Designing a minibinder for a Rhodoferax DUF2384 protein

A lone phenylalanine sits among the alanines, valines and leucines of a mostly helical site, bordered by charged side chains. The site belongs to our target, a DUF2384 domain-containing protein from Rhodoferax sp. All structures here, and all verdicts on whether binding rises, falls or holds, come from computation rather than measurement.

Target sequence: MPVTASVPTTQPDPGIVLAKATLKAATLLGFTGTVLGKVIGLSEASISRIGMGGRPLQPHTKEGELAALLVRTFSALDAMVGNDPQCRLAWLTSHNKALNGTPKDLMQTVQGLVLVTGYLDSMRTKI

Starting binder, 64 residues: QSAAFRALYLMYMLFLYAYLDSIDDEEGDDGLSEEERRRRREYYRRLADEYQRLYERYRRRAAA

Computed backbone of the complex, before any changes:
Amino acid sequence: MPVTASVPTTQPDPGIVLAKATLKAATLLGFTGTVLGKVIGLSEASISRIGMGGRPLQPHTKEGELAALLVRTFSALDAMVGNDPQCRLAWLTSHNKALNGTPKDLMQTVQGLVLVTGYLDSMRTKI
Amino acid sequence: QSAAFRALYLMYMLFLYAYLDSIDDEEGDDGLSEEERRRRREYYRRLADEYQRLYERYRRRAAA
């Protein structure tokens, strides 16, 4: 039921919800399982198991925290570009002078992911 | 962890996922206009942001 999907009637496991959010964000960003694995610190095999529903992402692990940061990054980017898939991809794959690097490449390290997230968050709060 | 802490995180994740799930919604599937879908996406994003702030505040207090 599409209308009721926005307000779930049961309380699912937070690790499963985080896993679903992470996979959706990766898909919308155009990330392969390999890139997603580098971003959140998991093997491709682990990413595949998460995609098949066989594994949650526990919120209070390194991987869970990196995954939450990835989803936050997507939310900030989407707010900046206004739900435009081509603009999202272009921003991710183009050299960004302020970040001194390509955002997609930067996000594949912990320091770079934090840098990209912070940059996008600052852009959202400049009102 | 406490039930309140877990509930805040769950609410944060649920609204964040609802936002993500709504981004590539097909036109006409839910009987909503494009403007109504845009408002729904923004609503979910704002709720996710609010629950994230609550969760992070609670998390910092619990860690102290």
């Amino acid at each position: 039921m599409p209308v009721t999907a926005s307000v779930p009637t049961t309380q699912p496991d937070p690790g499963i919800v985080l896993a679903k959010a992470t996979l959706k964000a990766a898909t919308l960003l155009g990330f392969t399982g390999t890139v997603l694995g580098k971003v959140i610190g998991l093997s491709e095999a682990s990413i595949s198991r998460i995609g098949m529903g066989g594994r949650p992402l526990q919120p209070h692990t390194k991987e869970g925290e990196l995954a939450a940061l990835l989803v936050r990054t997507f939310s900030a980017l989407d707010a900046m570009v206004g739900n435009d898939p081509q603009c999202r991809l272009a921003w991710l794959t183009s050299h960004n002078k302020a970040l001194n690097g390509t955002p997609k490449d930067l996000m594949q390290t912990v320091q770079g992911l934090v840098l990209v997230t912070g940059y996008l968050d600052s852009m959202r709060t400049k009102i | 962890q406490s039930a309140a802490f877990r509930a805040l995180y769950l609410m944060y994740m649920l609204f964040l996922y609802a936002y993500l799930d709504s981004i590539d919604d097909e036109e006409g599937d839910d009987g909503l206009s494009e403007e109504e879908r845009r408002r729904r996406r923004e609503y979910y994003r704002r709720l996710a942001d609010e629950y994230q702030r609550l969760y992070e505040r609670y998390r910092r207090r619990a860690a102290a």

The binder lays its first helix along the site, and its second helix adds a few contacts. Mutations always refer to the binder, and each variant is made from the best design so far and compared with it.

Does L16Y leave binding intact? Yes, and it is predicted to improve it. In the first helix, leucine touches only target V71, whereas tyrosine also reaches R72 and S75. The larger ring probably covers more of that target helix, outweighing the loss of binder Y55's hydrogen bond to target H60. Y16 is carried forward.

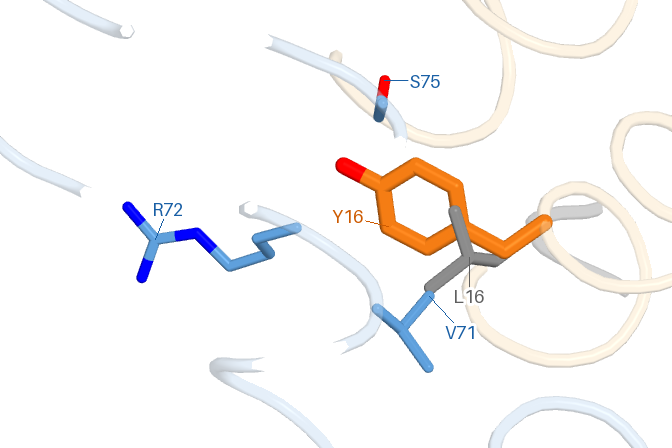
L16Y beside target V71, R72 and S75, with the old side chain gray, the new one orange and target residues blue. These views use one predicted model apiece and draw its polar contacts as dashes; the text follows the consensus of the predictions, so the two can differ.

Does the pair L14M and R45K weaken or strengthen the binder's grip? It weakens it, by prediction, and is dropped. Methionine adds target V7 and P12 to its contact with V17. In the second helix, lysine escapes the like charge of target R124 and forms a salt bridge with D78, but loses A79. Binder L10 also lets go of target Q11. These mostly attractive changes do not explain the decline.

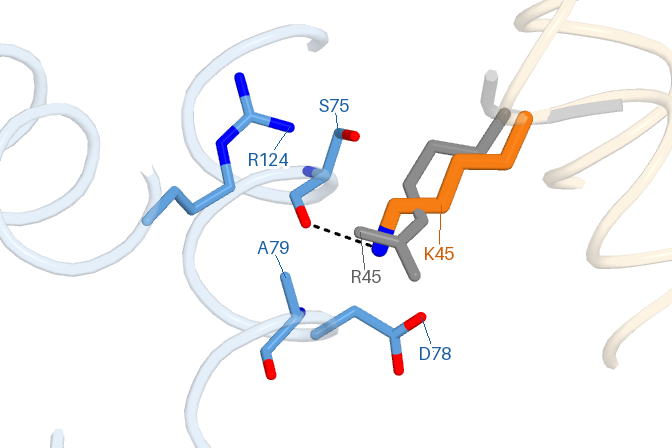
R45K with target S75, D78, A79 and R124.

What is the best estimate for L10M with Y17F? Binding weakens greatly, by this estimate, and the pair is discarded. L10 had rested against the target's Q11, P12 and P14, and Y17 against K20 and A21. Both swaps look conservative, yet the variant cannot be placed reliably on the target, and neither mutation can be singled out.

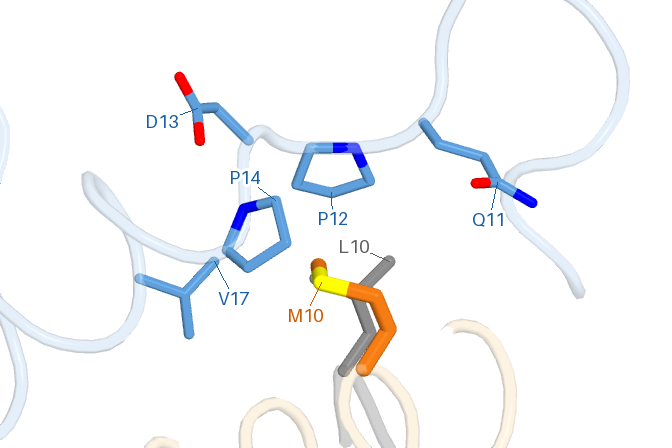
L10M, laid onto the earlier design's pose, near target Q11, P12, P14 and V17.

Is binding preserved in the L10Q variant? No, predicted binding falls sharply, so leucine stays. Glutamine keeps target P14 but loses Q11 and P12, and a new hydrogen bond from binder D49 to target S75 does not compensate. A polar amide is probably a poor substitute for leucine against these proline rings.

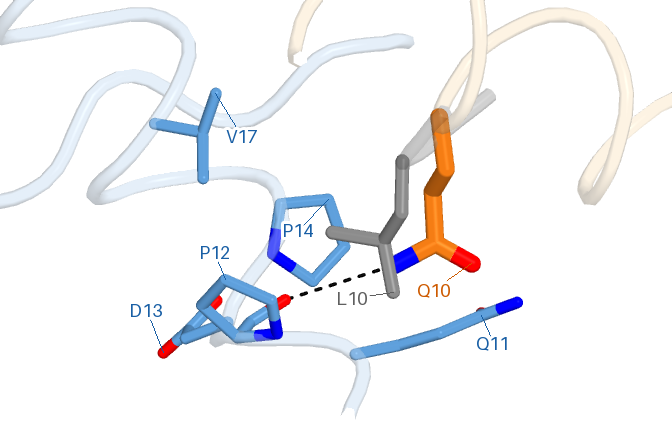
L10Q near target Q11, P12, P14 and V17.

Do R6T and D24E leave binding intact? No, they are predicted to impair it severely, and the variant is set aside. Near opposite ends of the first helix, R6 had leaned on target P14 and D24 had paired with target K24. No dependable model of the new complex emerges. Glutamate retains the charge, whereas threonine gives up both charge and reach, but this pair alone cannot assign the blame.

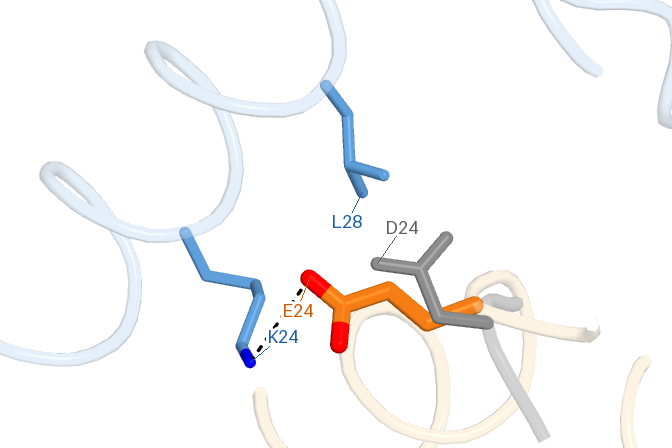
D24E with target K24 and L28.

Does R6D tighten or loosen the binder's hold? It loosens it in the model, so arginine remains. Aspartate loses target P14 and only grazes H60, while binder R45 slips off target S75. Arginine's long stem may supply packing that a short, acidic side chain cannot.

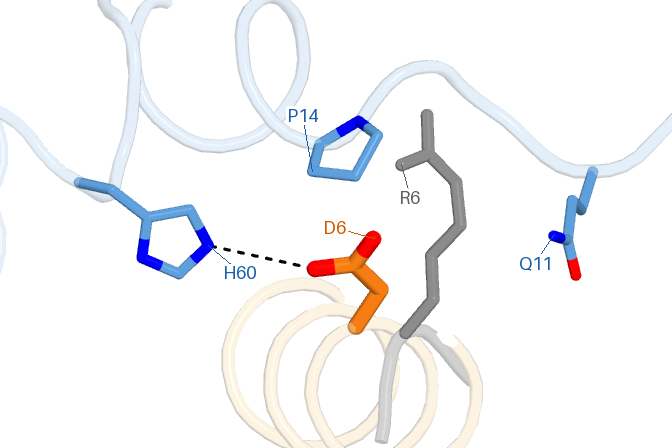
R6D with target Q11, P14 and H60.

Would Y17L, I23V, D24E and D49E together strengthen, weaken or preserve binding? They strengthen it, by this estimate, and all four are carried forward. L17 keeps target K20 and A21 and adds K24, while the smaller V23 still meets L28 and F74. E24 retains the salt bridge to target K24, and E49 retains the one to R124 while adding a hydrogen bond to S75. Binder D21 and R41 also settle against target K24 and N83, respectively. The credit is shared, but E24 is evidently tolerated, which casts suspicion on R6T in the earlier pair.

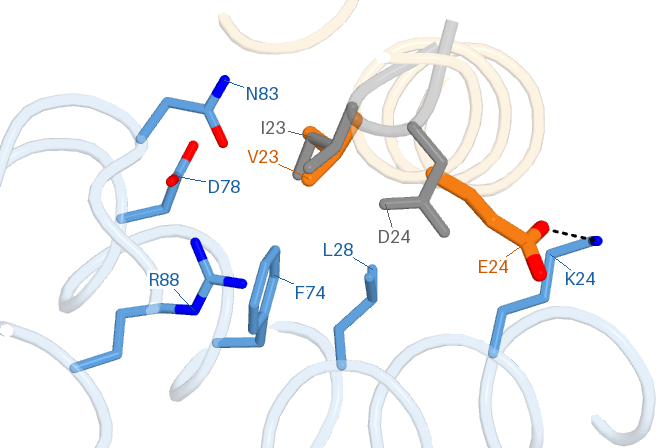
I23V and D24E with target K24, L28 and F74.

Does binding survive M13P, A18V, D21Y and Y43D? No, the computed loss is large, with no trustworthy pose, and none is kept. M13 had nestled among target V17, L18, A21 and A68, and D21 had formed a salt bridge with K24. Binder A18 and Y43 had little or no contact. Proline in mid-helix is the natural suspect, since it breaks backbone hydrogen bonding, but it is not tested alone.

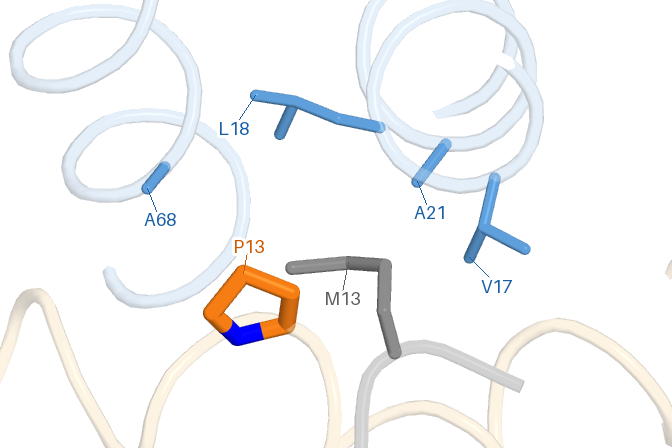
M13P with target V17, L18, A21 and A68.

Does binding stay intact with L14V and V23F? No, it is predicted to suffer, and both are dropped. V14 still touches target V17, and F23 adds D78 and N83 to L28 and F74. The contacts show no loss, so the cause is uncertain. The ring may crowd its polar neighbors, or valine may suit the helix less well than leucine.

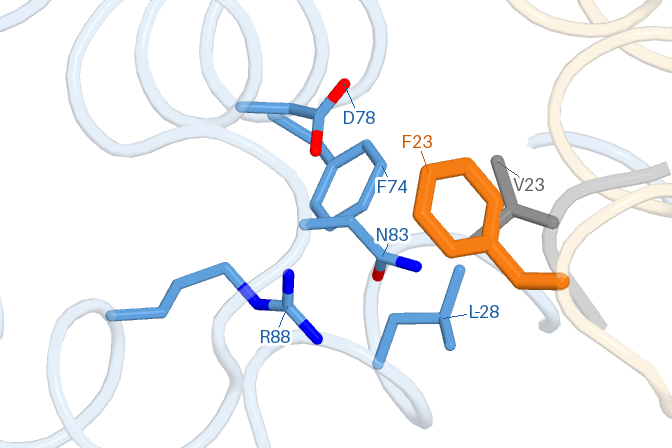
V23F with target L28, F74, D78 and N83.

Do Y9F and R45F weaken or strengthen the grip? They strengthen it, by prediction, and both join the best design so far. Without its hydroxyl, F9 adds target L18 to P14 and P59. R45 had touched target A79 while sitting near the positive R124, whereas F45 lies across S75, A76, A79 and R124 itself. Trading repulsion for packing plausibly helps, though the two mutations are not separated. Binder M13 also gains target V71.

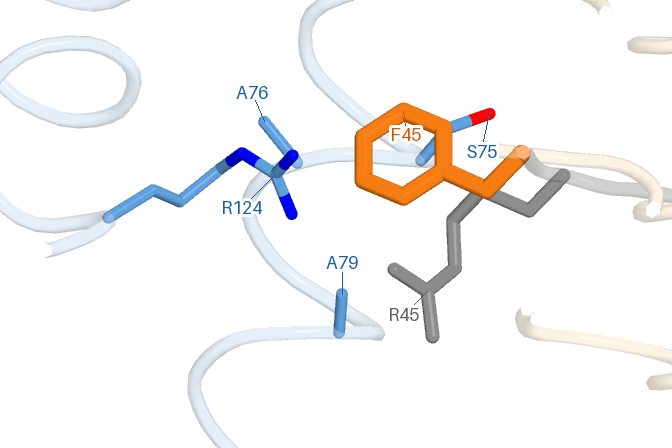
R45F with target S75, A76, A79 and R124.

How is binding estimated to respond to R6S and Y19H? It weakens greatly, and the variant is rejected. R6 had been hydrogen bonding to the target's P12 backbone as well as touching P14. Y19 had covered target F74, S75 and D78, with hydrogen bonds to D78, N83 and the A79 backbone. Both replacements are shorter and may fall short of these partners, but the new placement is too uncertain to tell.

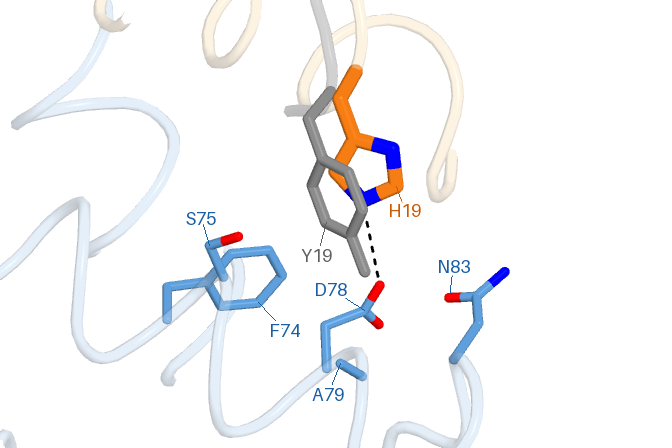
Y19H with target F74, S75, D78, A79 and N83.

Is binding preserved with F9Y and E24I? No, it is much reduced in the model, and neither is kept. Restoring tyrosine loses target L18. Isoleucine still touches target K24 and L28 but cannot form the salt bridge, and binder R40 now sits near the like charge of K24. Leaving that lysine without this acidic partner is a plausible cost, although F9Y may contribute.

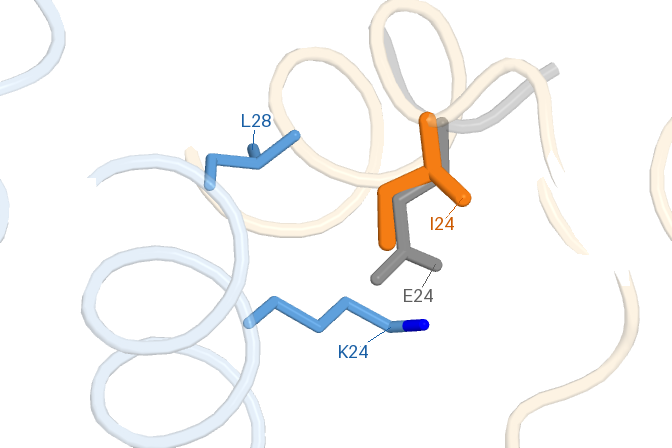
E24I with target K24 and L28.

Do L10Y, Y12I, Y19K and Q52Y leave binding intact? No, the predicted damage is severe, no reliable pose is found, and all are discarded. Binder Y12 and Q52 had merely brushed the target. L10, however, had fitted against target P12, P14 and V17, and Y19 had combined ring packing with hydrogen bonds. Disturbing those two seems the likelier cause, even though lysine could in principle pair with target D78.

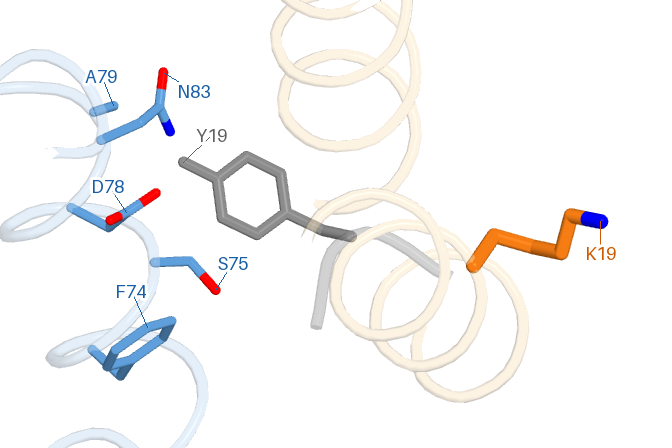
Y19K, laid onto the earlier design's pose, with target F74, S75, D78 and N83.

Does Y55S strengthen or weaken the hold on the target? It weakens it greatly, by prediction, so tyrosine stays. At this stage neither side chain at this second-helix position touches the target consistently. Yet binder R6 loses its hydrogen bond to target P12, and M13 loses A21 and V71. The effect seems indirect, and the ring may help brace the binder's helices.

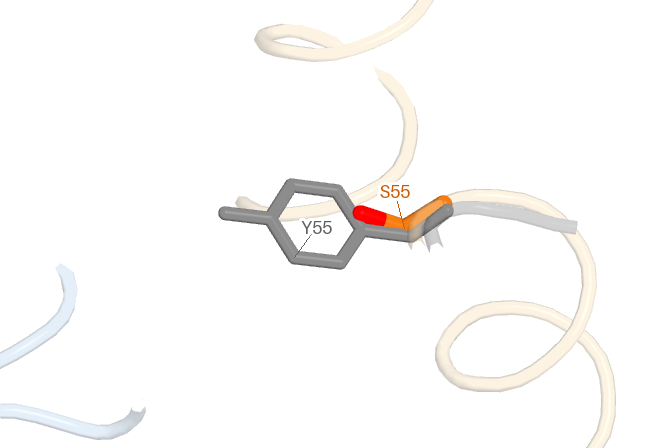
Y55S, with the old binder laid onto the new pose and no target residue close enough to draw.

What is the best estimate for D21E with Y51W? Binding strengthens, by this estimate, and both are carried forward. The longer E21 moves its salt bridge from target K24 to K20 while still resting on K24. Since binder E24 already pairs with K24, each lysine now has its own acid, which may explain the gain. W51, like the tyrosine before it, makes no lasting target contact, but an indirect contribution remains possible.

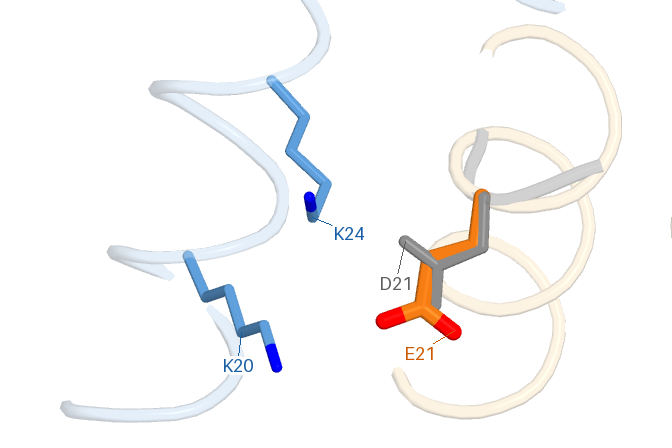
D21E with target K20 and K24.

Is binding preserved in the D25A variant? No, computed binding drops steeply, and aspartate is retained. Position 25, late in the first helix, has no regular target contact with either side chain. Even so, the binder shifts: Y16 loses target R72 and M13 loses A68, despite a new salt bridge from binder E27 to target R88. The contacts do not reveal why it moves.

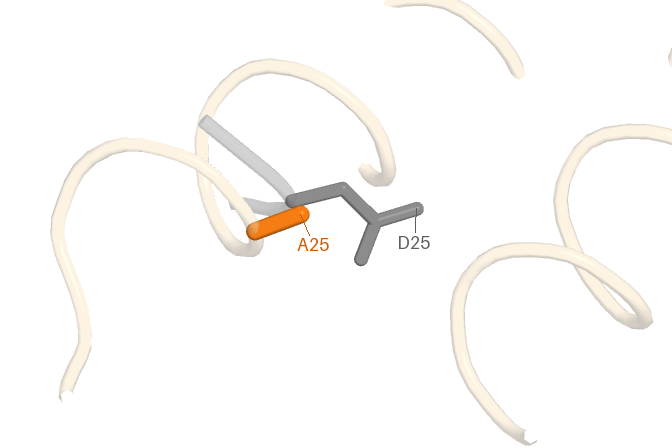
D25A, with no target residue close enough to draw.

Do R6E, Y16L, E24D and F45R leave binding intact? No, they are predicted to impair it, and the variant is dropped. E6 loses the hydrogen bond to target P12 and hardly reaches P14. The other three restore starting residues: L16 retreats to target V71, R45 keeps only A79, and D24 maintains its salt bridge with K24. The thinner packing fits the decline, though no single mutation can be blamed.

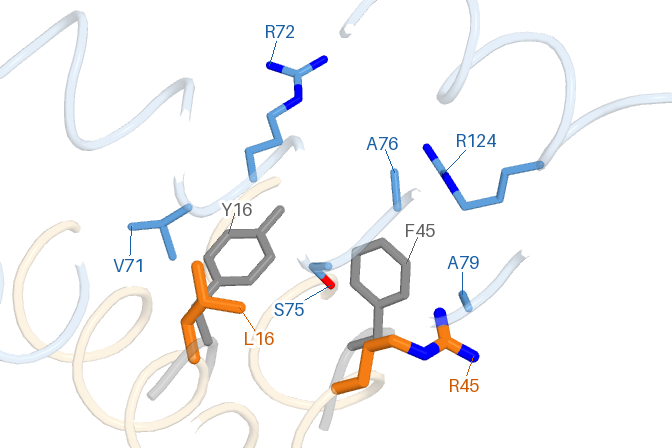
F45R and Y16L with target V71, R72, S75, A76, A79 and R124.

Does F45W weaken or strengthen the grip? It weakens it greatly in the model, so phenylalanine stays. Tryptophan holds none of the old contacts with target S75, A76, A79 and R124. The binder shifts, pulling M13 off target A21 and A68. The double ring is probably too bulky for this patch.

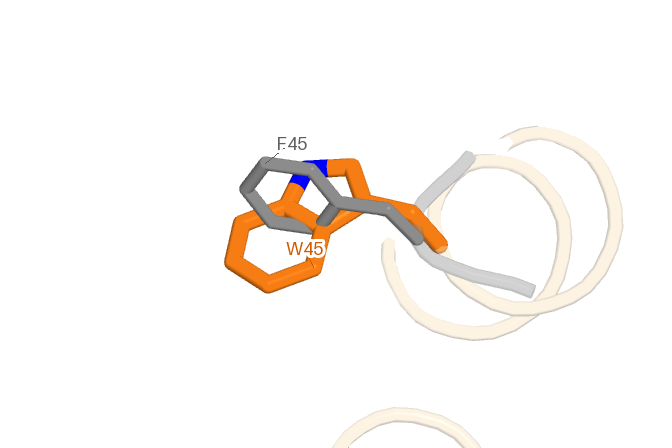
F45W, with the old binder laid onto the new pose and no target residue close enough to draw.

Would D25A with L47R strengthen, weaken or preserve binding? It weakens greatly, by this estimate, and the pair is rejected. Neither position steadily touches the target before or after, but the pose changes, separating binder R6 from the target's P12 backbone and Y16 from R72. D25A alone already carries a large predicted penalty, so the effect of L47R is unresolved.

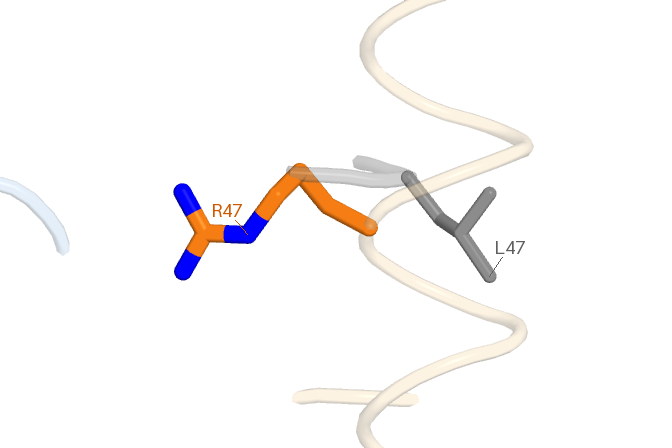
L47R, with no target residue close enough to draw.

The best design overall combines Y9F, L16Y, Y17L, D21E, I23V, D24E, R45F, D49E and Y51W. It is predicted to bind far better than the starting design, and its interface is modelled with confidence.

Final sequence: QSAAFRALFLMYMLFYLAYLESVEDEEGDDGLSEEERRRRREYYFRLAEEWQRLYERYRRRAAA

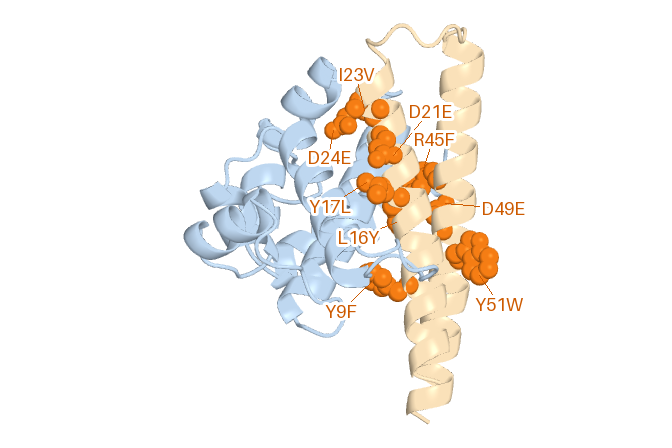
The final complex, with the target pale blue, the binder pale orange and side chains that differ from the start as orange spheres.

For this target, the predictions favor a nonpolar stripe along the binder's first helix. F9 and L10 meet the target around P14, M13 and L20 flank target A21, and a modest V23 meets L28 and F74. Tyrosines at binder positions 16 and 19 combine packing with hydrogen bonds, to target R72 and to D78 and N83, respectively. A long arginine at position 6 reaches target P12 and P14.

Around the edges, the predictions favor acids facing the target's basic residues: E21 for K20, E24 for K24, and E49 for R72 and R124. Position 45 is best served, among the residues tried, by a phenylalanine ring over target A76 and A79. They argue against short or acidic residues at binder position 6, glutamine at 10 and tryptophan at 45, and less certainly against proline at 13 or losing the acid at 24. They also favor keeping binder D25 and Y55, which appear to matter without steadily touching the target.